The target is a CASTOR ACT domain-containing protein from Clostridia, and the sequence here may be just one domain of it. The site spans β-strands, one side of a helix and the neighbouring loops.

Target sequence: MVLEWLDGEFAVAKWTRDRKIEELGCFSFWSRTDQELSLVCPKDCLPEDAEKQEGGWAGFRVVGQMDFTLVGILAKISGSLAEKKISIFAISTFDTDYVFIKENDANAAQKALESMDFDFIKK

The binder is a 76-residue minibinder. Its starting sequence: SHIVEFQFNGTYFTIEIDKDGNARILEAKDKNGEPLDAEAESEEVNGFLFVTNYVTLRDGSELRLVIFFRDWPKLQ

The predicted pose of the binder on its target:
């Protein structure tokens, strides 16, 4: 399996439930529960009205064809990182998985995943 | 049960996850508010609940979006 770090810094933002989800014109993932509305996006795309925000997130994606079910690949990645107590957020599309972790955990995450037959593309 | 709304790249989902971890689509729509055909299925793996959402876009192509919840057995 080949992984690739995404360029740029990502951020997570939070609102109470009265805020509408909006189109940002960039990579974005919104989710709302009965507790909160949250957003993951590039840091320079953050709406100015975020009630709380946290920068310093890094993302990577799965590159190439996958021979496994999508859930199986995500479970392997999330399970490996959870054993190292690394917080993650992941989004899977039909052709690509995206995983986000705190930048401070990036080196530890890379080492953990490389020990499990994942290889990162050099930048 | 839990109601979760999420959006990725102009596709909006509202799903319900019951106490047993079964997921169903309550609504799926595009950025213009037009309804889309969608289905959800779920699988518990290693204490995570993975919910796979399939939607057929207006051009006939398919989008598959997986979300997951940590510590699912404790949330029941």
């Amino acid at each position: 399996m080949v992984l690739e770090w995404l360029d740029g810094e990502f951020a997570v933002a939070k609102w109470t439930r009265d805020r509408k989800i909006e189109e940002l014109g960039c990579f974005s993932f919104w989710s709302r529960t009965d507790q909160e509305l949250s957003l993951v996006c590039p840091k320079d795309c953050l709406p100015e009205d975020a009630e709380k925000q946290e920068g310093g997130w890094a993302g990577f994606r799965v590159v190439g064809q996958m021979d496994f079910t999508l859930v199986g690949i995500l479970a392997k990645i999330s399970g490996s990182l959870a054993e190292k107590k690394i917080s993650i957020f992941a989004i899977s599309t039909f052709d690509t998985d995206y995983v986000f972790i705190k930048e401070n955990d990036a080196n530890a995450a890379q080492k953990a995943l490389e020990s499990m037959d994942f290889d990162f593309i050099k930048k | 049960s839990h109601i979760v709304e999420f959006q990725f790249n102009g596709t909006y989902f509202t799903i319900e996850i019951d106490k047993d971890g079964n997921a169903r689509i309550l609504e799926a729509k595009d950025k213009n508010g037009e309804p889309l055909d969608a289905e959800a299925e779920s699988e518990e793996v290693n204490g995570f609940l993975f919910v796979t959402n399939y939607v057929t876009l207006r051009d006939g192509s398919e989008l598959r979006l997986v979300i997951f919840f940590r510590d699912w057995p404790k949330l029941q």

Nothing here is measured: all structures and effects on binding are computed predictions. Each design applies one or more swaps to the baseline, the best binder up to that point, and is compared with it. Swapped residues are always the binder's.

With H2→K, predicted binding is essentially unaffected. The position lies in the binder's first strand, but neither version settles into a reliable pose on the target, so there are no contacts to compare. The starting design remains the baseline.

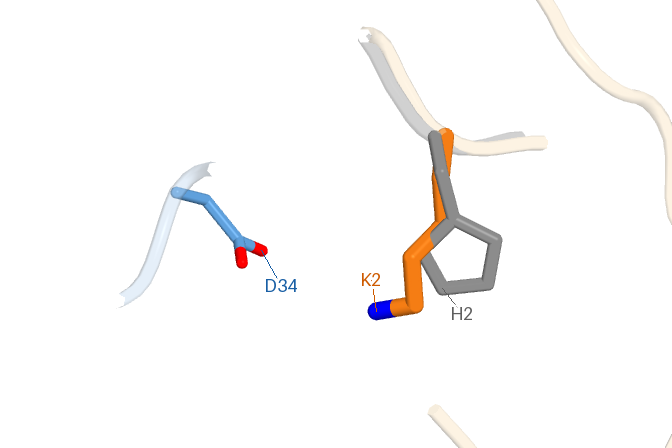
H2→K near target D34, with the old side chain in gray, the new one in orange and target residues in blue. Each close-up shows one of several predicted models, with close polar atoms joined by dashes; a bond that most other predictions lack is treated as absent in the text.

The next design pairs F6→N with I67→V, and the computed verdict is beneficial. A credible pose now appears. In strand 1, N6 lies against target F29 and hydrogen-bonds to target S31, while V67 in strand 6 just grazes F29. An amide suits a serine neighbour, and both swaps reduce bulk near F29, though neither can take the credit alone. This design becomes the baseline.

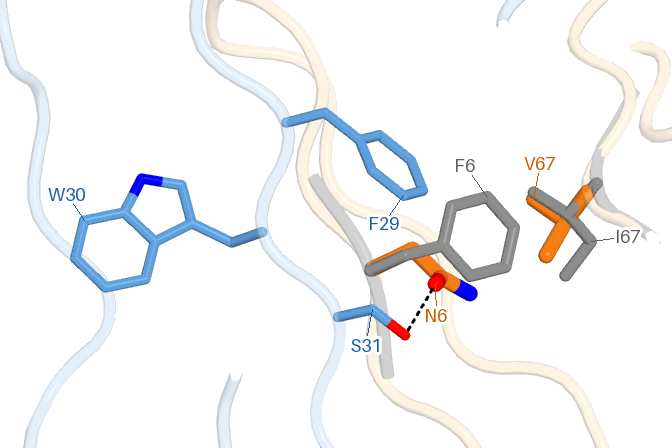
F6→N and I67→V with target F29, W30 and S31.

With N46→E in place, modelled binding is about the same as the baseline's. This loop residue gives up a hydrogen bond to the backbone of target A75 and only brushes G79. Elsewhere, binder L63 and R64 pick up contacts with target T93, which may offset the loss. The swap is not kept.

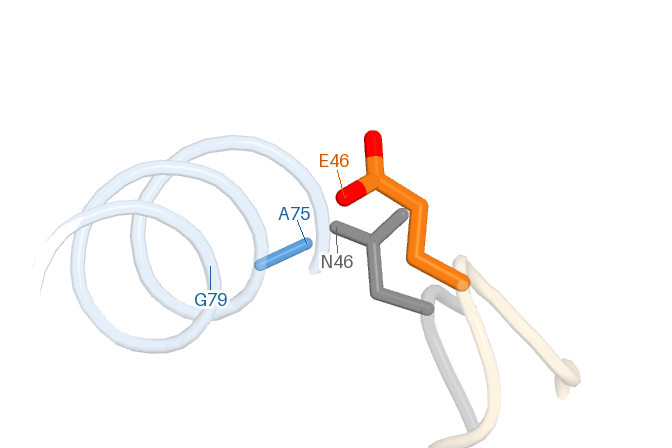
N46→E with target A75 and G79.

A design combining E5→M, F8→E and K31→L is predicted to bind far more loosely, and it has no dependable pose. In the baseline, E5 forms a salt bridge and a backbone hydrogen bond with target R32, and F8 nestles among target F27, F29, I91 and T93. Methionine cannot make the salt bridge, and glutamate brings a charge to a largely hydrophobic patch, so either could be responsible. The loop residue K31 has only a glancing contact with target E23 to lose. All three swaps are dropped.

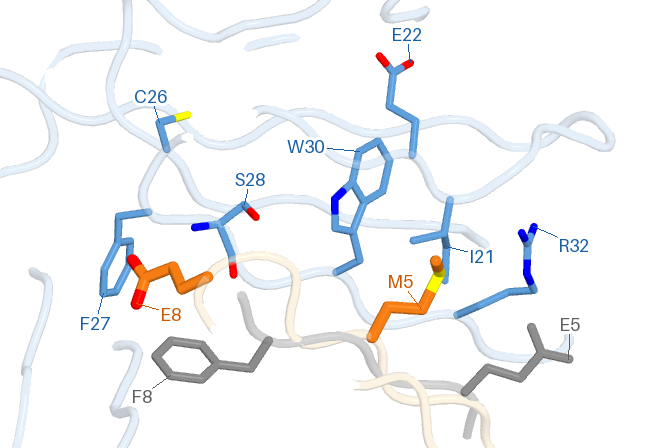
F8→E and E5→M, overlaid on the earlier design's pose, with target residues including F27, W30 and R32.

Judged against the baseline, E5→A with E43→Q diminishes predicted binding. The pose again becomes uncertain. Alanine has no charge to offer target R32, whereas E43, in strand 4, scarcely reaches target V71 to begin with. The missing salt bridge is the likelier cause, although the swaps are not separated. The baseline stands.

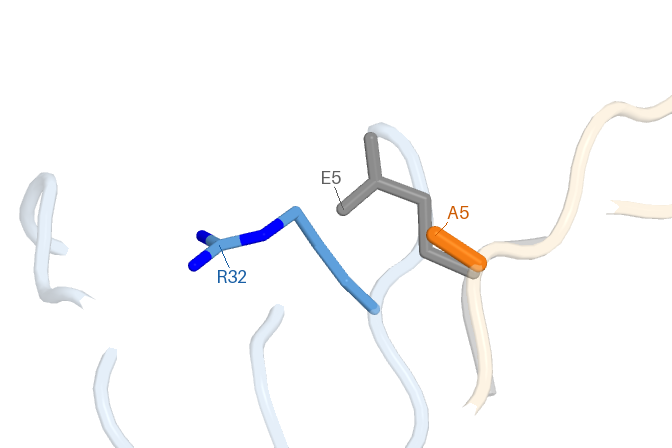
E5→A with target R32.

Together, N6→F, Q7→M, T11→V and S42→A seem to do little to predicted binding. F6 rests on target F29 and S31 without the hydrogen bond to S31, so that bond appears dispensable in this combination. M7 preserves glutamine's contacts with target I21 and W30 and adds one with E23. Positions 11 and 42 make no lasting contact either way. Binder F68 gains target S78, while binder N9 loses its hydrogen bond to the backbone of target S28. Gains and losses may cancel, and nothing is carried forward.

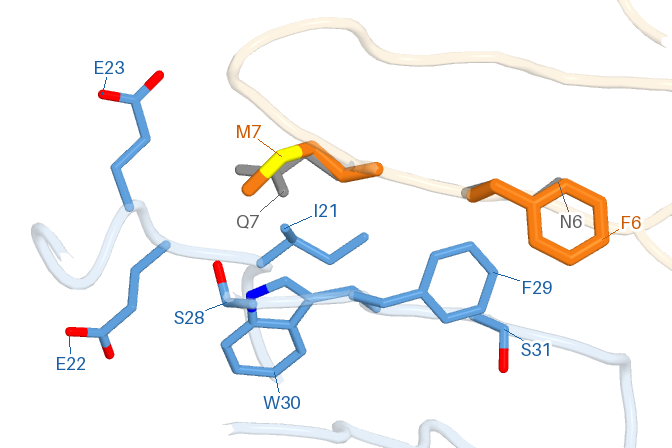
Q7→M and N6→F with target I21, E23, F29, W30 and S31.

As for I3→E, computed binding is much the same. Isoleucine at this strand 1 position only skims target R32, T33 and D34, and glutamate skims the first two. No salt bridge forms with R32, which suggests that an acid must be well placed, and not merely nearby, to help. I3 stays.

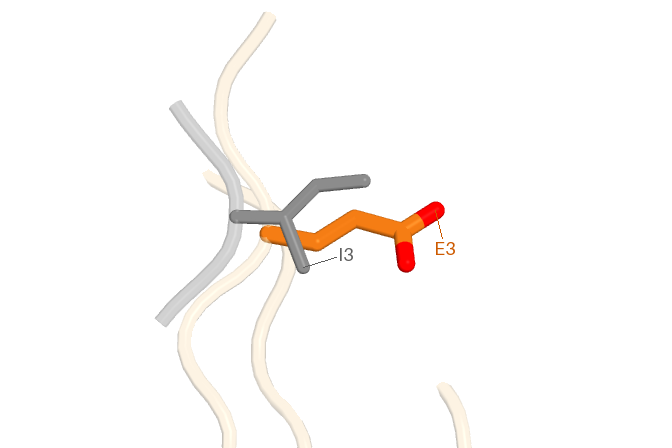
I3→E, with no target residue close enough to be drawn.

For L65→R, the predicted verdict is severely detrimental. In the baseline, this strand 6 leucine sits against target I91; with arginine, no convincing pose remains. A long, charged side chain is probably hard to accommodate against that nonpolar surface. Because the swap comes alone, the loss can be assigned to this position, and L65 is retained.

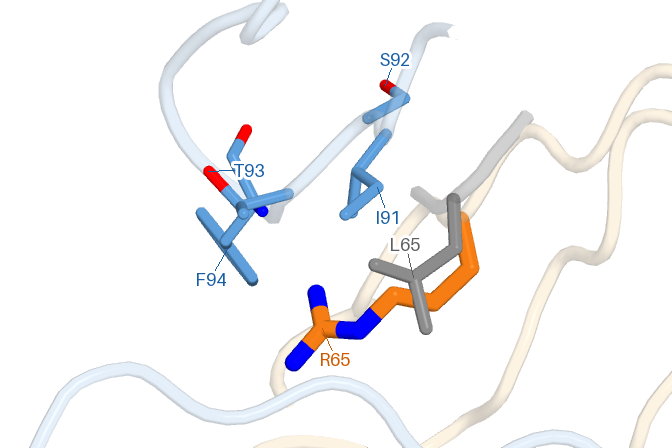
L65→R with target I91, S92, T93 and F94.

With Y12→F in place, expected binding is roughly level with the baseline. Without its hydroxyl, this strand 2 ring makes lighter contact with target I21, while binder L63 and R64 gain contacts with target T93. The hydroxyl appears to matter little, and the baseline is unchanged.

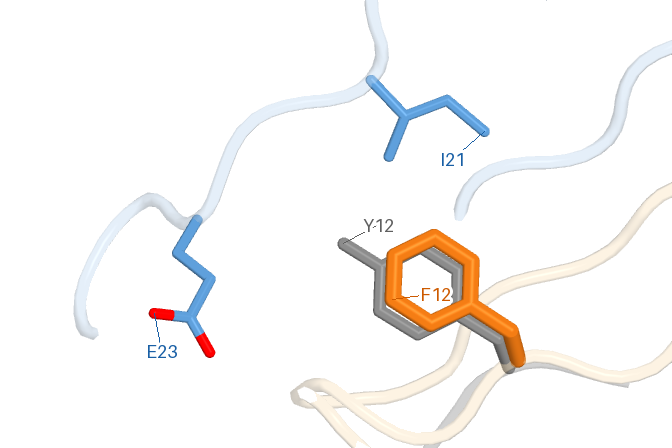
Y12→F with target I21 and E23.

The Q7→Y design is predicted to bind the target more tightly. Tyrosine keeps the packing on target I21 and W30 and the backbone hydrogen bond to W30. It also lies against target E23 and hydrogen-bonds to it, while binder N9 loses its bond to target S28. Methionine reaches E23 too, in the earlier four-swap design, without a net gain, so the advantage plausibly comes from combining a broad ring with a hydrogen-bond donor. Y7 joins the baseline.

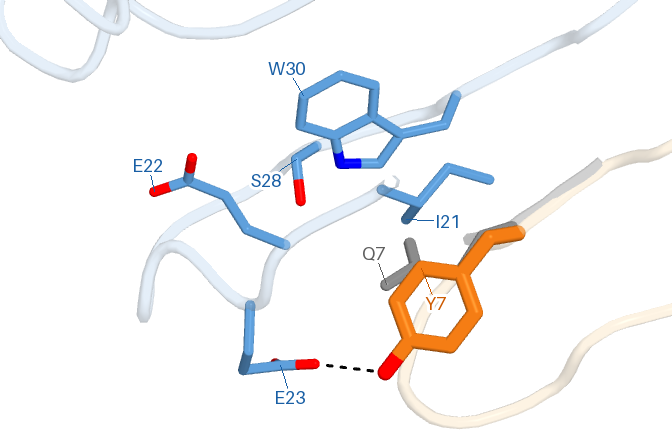
Q7→Y with target residues including I21, E23 and W30.

Relative to the baseline, E5→K, E43→I and F68→Y confer greatly diminished binding in the prediction. The binder no longer has a well-defined pose. Lysine puts a positive charge where E5 pairs with target R32. In strand 6, tyrosine adds a hydroxyl to a ring that lies on the nonpolar target residues I88, F89 and A90. Both are plausible liabilities, more so than replacing E43 with its faint contact to target V71. None is kept.

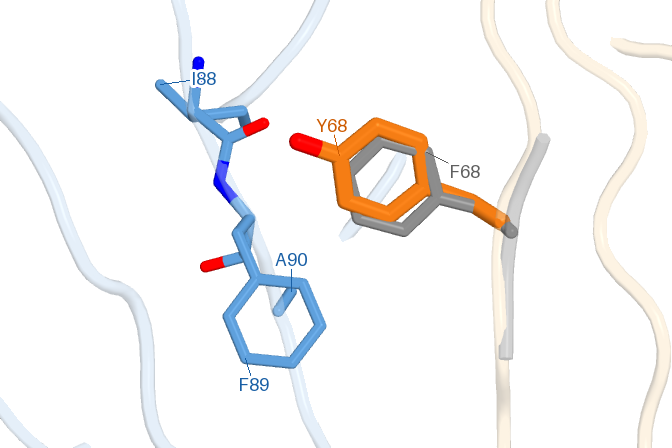
F68→Y, overlaid on the earlier design's pose, with target I88, F89 and A90.

The combination of N46→H, L63→F, V66→T and F68→M seems to help predicted binding. H46 settles on target G79 in place of a light touch on A75, and F63 just reaches target F94, where leucine has no steady contact. T66 keeps its packing and backbone hydrogen bond with target S92 but lets go of L70 and L74. M68 leaves target F89, stays on I88 and A90, and gains a backbone hydrogen bond with A90.

Elsewhere, binder N6 bonds to the backbone of target W30, and binder R64 and L65 lie against target F94 and I91, respectively. A flexible methionine may let strand 6 pair more fully with the target's strand, but no swap is isolated. All four enter the baseline.

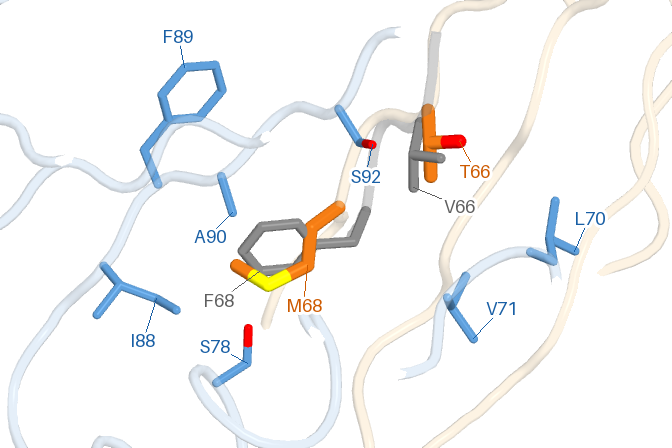
V66→T and F68→M with target residues including L70, I88, F89, A90 and S92.

In the case of N6→H, Y12→R, E43→A and F63→G, modelled binding suffers. H6 keeps target F29 and the hydrogen bond to S31 but loses the bond to W30, and R12 still lies on target I21. A43 trades packing on target V71 for a slight touch on L70, G63 loses target F94, and binder L65 eases off target I91. Small losses may add up, and glycine could also loosen strand 6. The design is set aside.

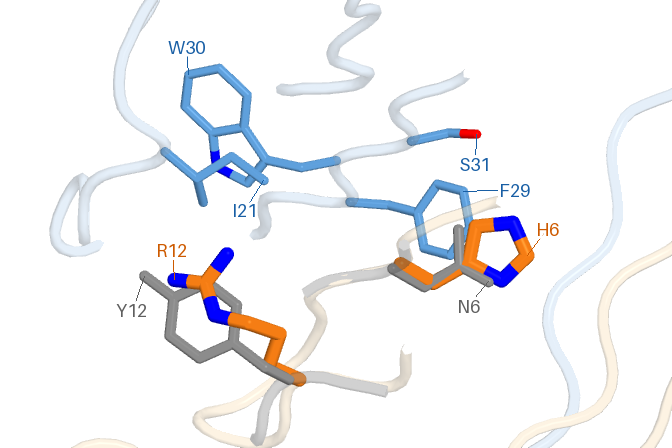
N6→H and Y12→R with target I21, F29, W30 and S31.

For N6→F, F8→M and F50→E, the computed verdict is strongly detrimental. F50, in strand 5, covers V71, L74 and A75 on the target's helix, and glutamate holds none of them. M8 retains all of phenylalanine's partners except target S28, and F6 gives up the hydrogen bonds to target W30 and S31. Strand 6 also shifts, with binder M68 losing target I88 and its bond to A90 while gaining L74. Since F6 is tolerated in an earlier design, the loss of hydrophobic cover on the helix is the leading suspect. The baseline holds.

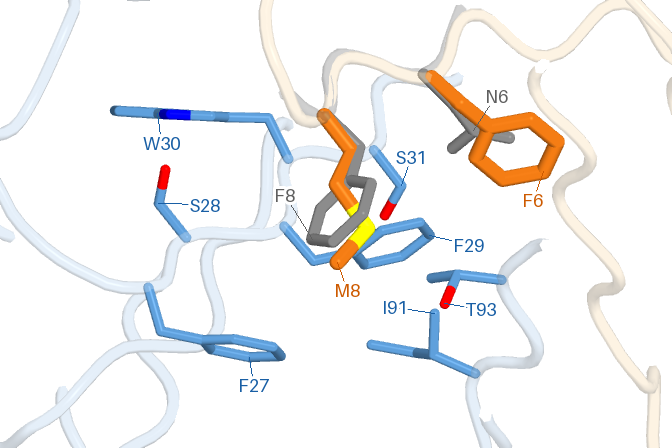
F8→M and N6→F with target residues including F27, F29, S31, I91 and T93.

With H2→K, N9→E and E62→P in place, predicted binding is stronger than the baseline's. K2 has no stable contact, the loop residue E9 only grazes target T93, and P62 in strand 6 rests on target F94, as glutamate does. Binder N6 loses its bond to target W30, and the packing of binder L65 and T66 lightens. These contacts do not explain the gain, though proline may stiffen the backbone beside F94. All three swaps are carried forward.

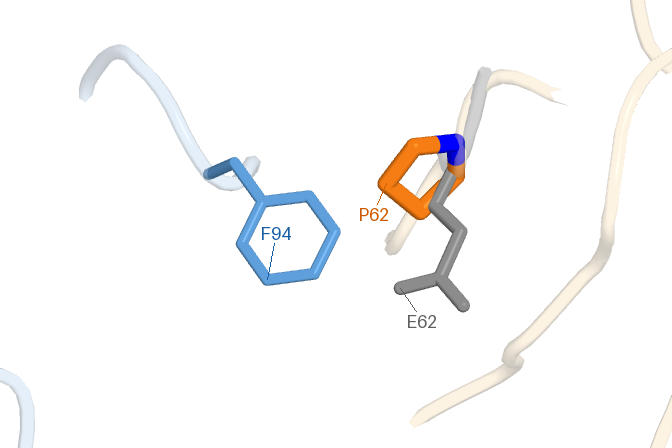
E62→P with target F94.

A design with E5→D and L65→M is expected to bind much more loosely. Aspartate preserves the charge and the backbone hydrogen bond to target R32, but the salt bridge disappears, presumably because the side chain is too short. M65 packs against target I91, which leucine only brushes in this baseline, and binder P62 loses target F94. The result fits a need for glutamate's reach, although M65 may share the blame. Neither swap is kept.

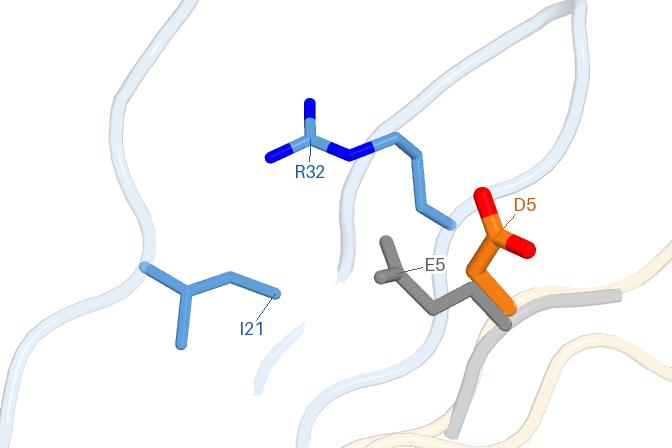
E5→D with target I21 and R32.

Judged against the baseline, N6→F, Y7→E, F48→Y and F63→L sharply diminish predicted binding. E7 keeps target I21 and W30 but loses both packing and hydrogen bonding with E23, which a second acid would tend to repel. F6 gives up the bond to target S31, and L63 trades target T93 for a faint touch on F94. In strand 5, Y48 keeps phenylalanine's contacts with target S78 and A82. Binder F8 and V67 both slip off target I91, and F8 also leaves S28. Position 7 is a likely contributor, but it is not isolated, and the design is dropped.

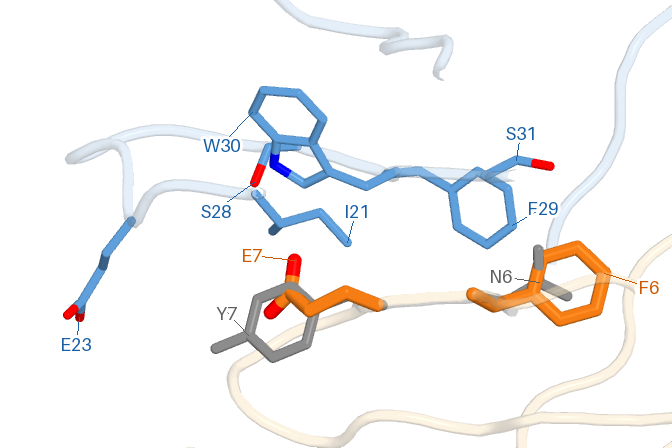
Y7→E and N6→F with target residues including I21, E23, F29, W30 and S31.

The best design overall carries H2→K, F6→N, Q7→Y, N9→E, N46→H, E62→P, L63→F, V66→T, I67→V and F68→M. It is predicted to bind far better than the start, and its interface is modelled with confidence.

Final sequence: SKIVENYFEGTYFTIEIDKDGNARILEAKDKNGEPLDAEAESEEVHGFLFVTNYVTLRDGSPFRLTVMFRDWPKLQ

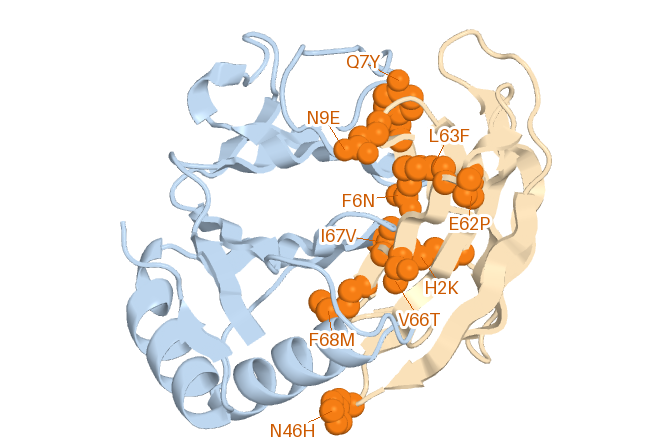
The whole final complex, with the target in pale blue, the binder in pale orange and side chains that differ from the start as orange spheres.

The predictions favor a binder that pairs with two of the target's strands through backbone hydrogen bonds: binder positions 5 and 7 with target R32 and W30, and positions 66 and 68 with target S92 and A90. In binder strand 1, they favor glutamate at 5 to reach R32 and tyrosine at 7 to cover I21 and W30 while bonding to E23. Asparagine at 6 suits S31, though it appears less essential.

Hydrophobic side chains carry much of the rest. Binder F8 sits among target F27, F29 and I91, with L65 and V67 near I91 and M68 on I88 and A90. Binder F48 and F50 cover the target's helix, and P62 and R64 rest on target F94.

The predictions argue against arginine at binder position 65, acids at 7, 8 or 50, and shortening, neutralizing or reversing the acid at 5. Only the first of these is shown by a lone swap; the others are inferred from designs with several.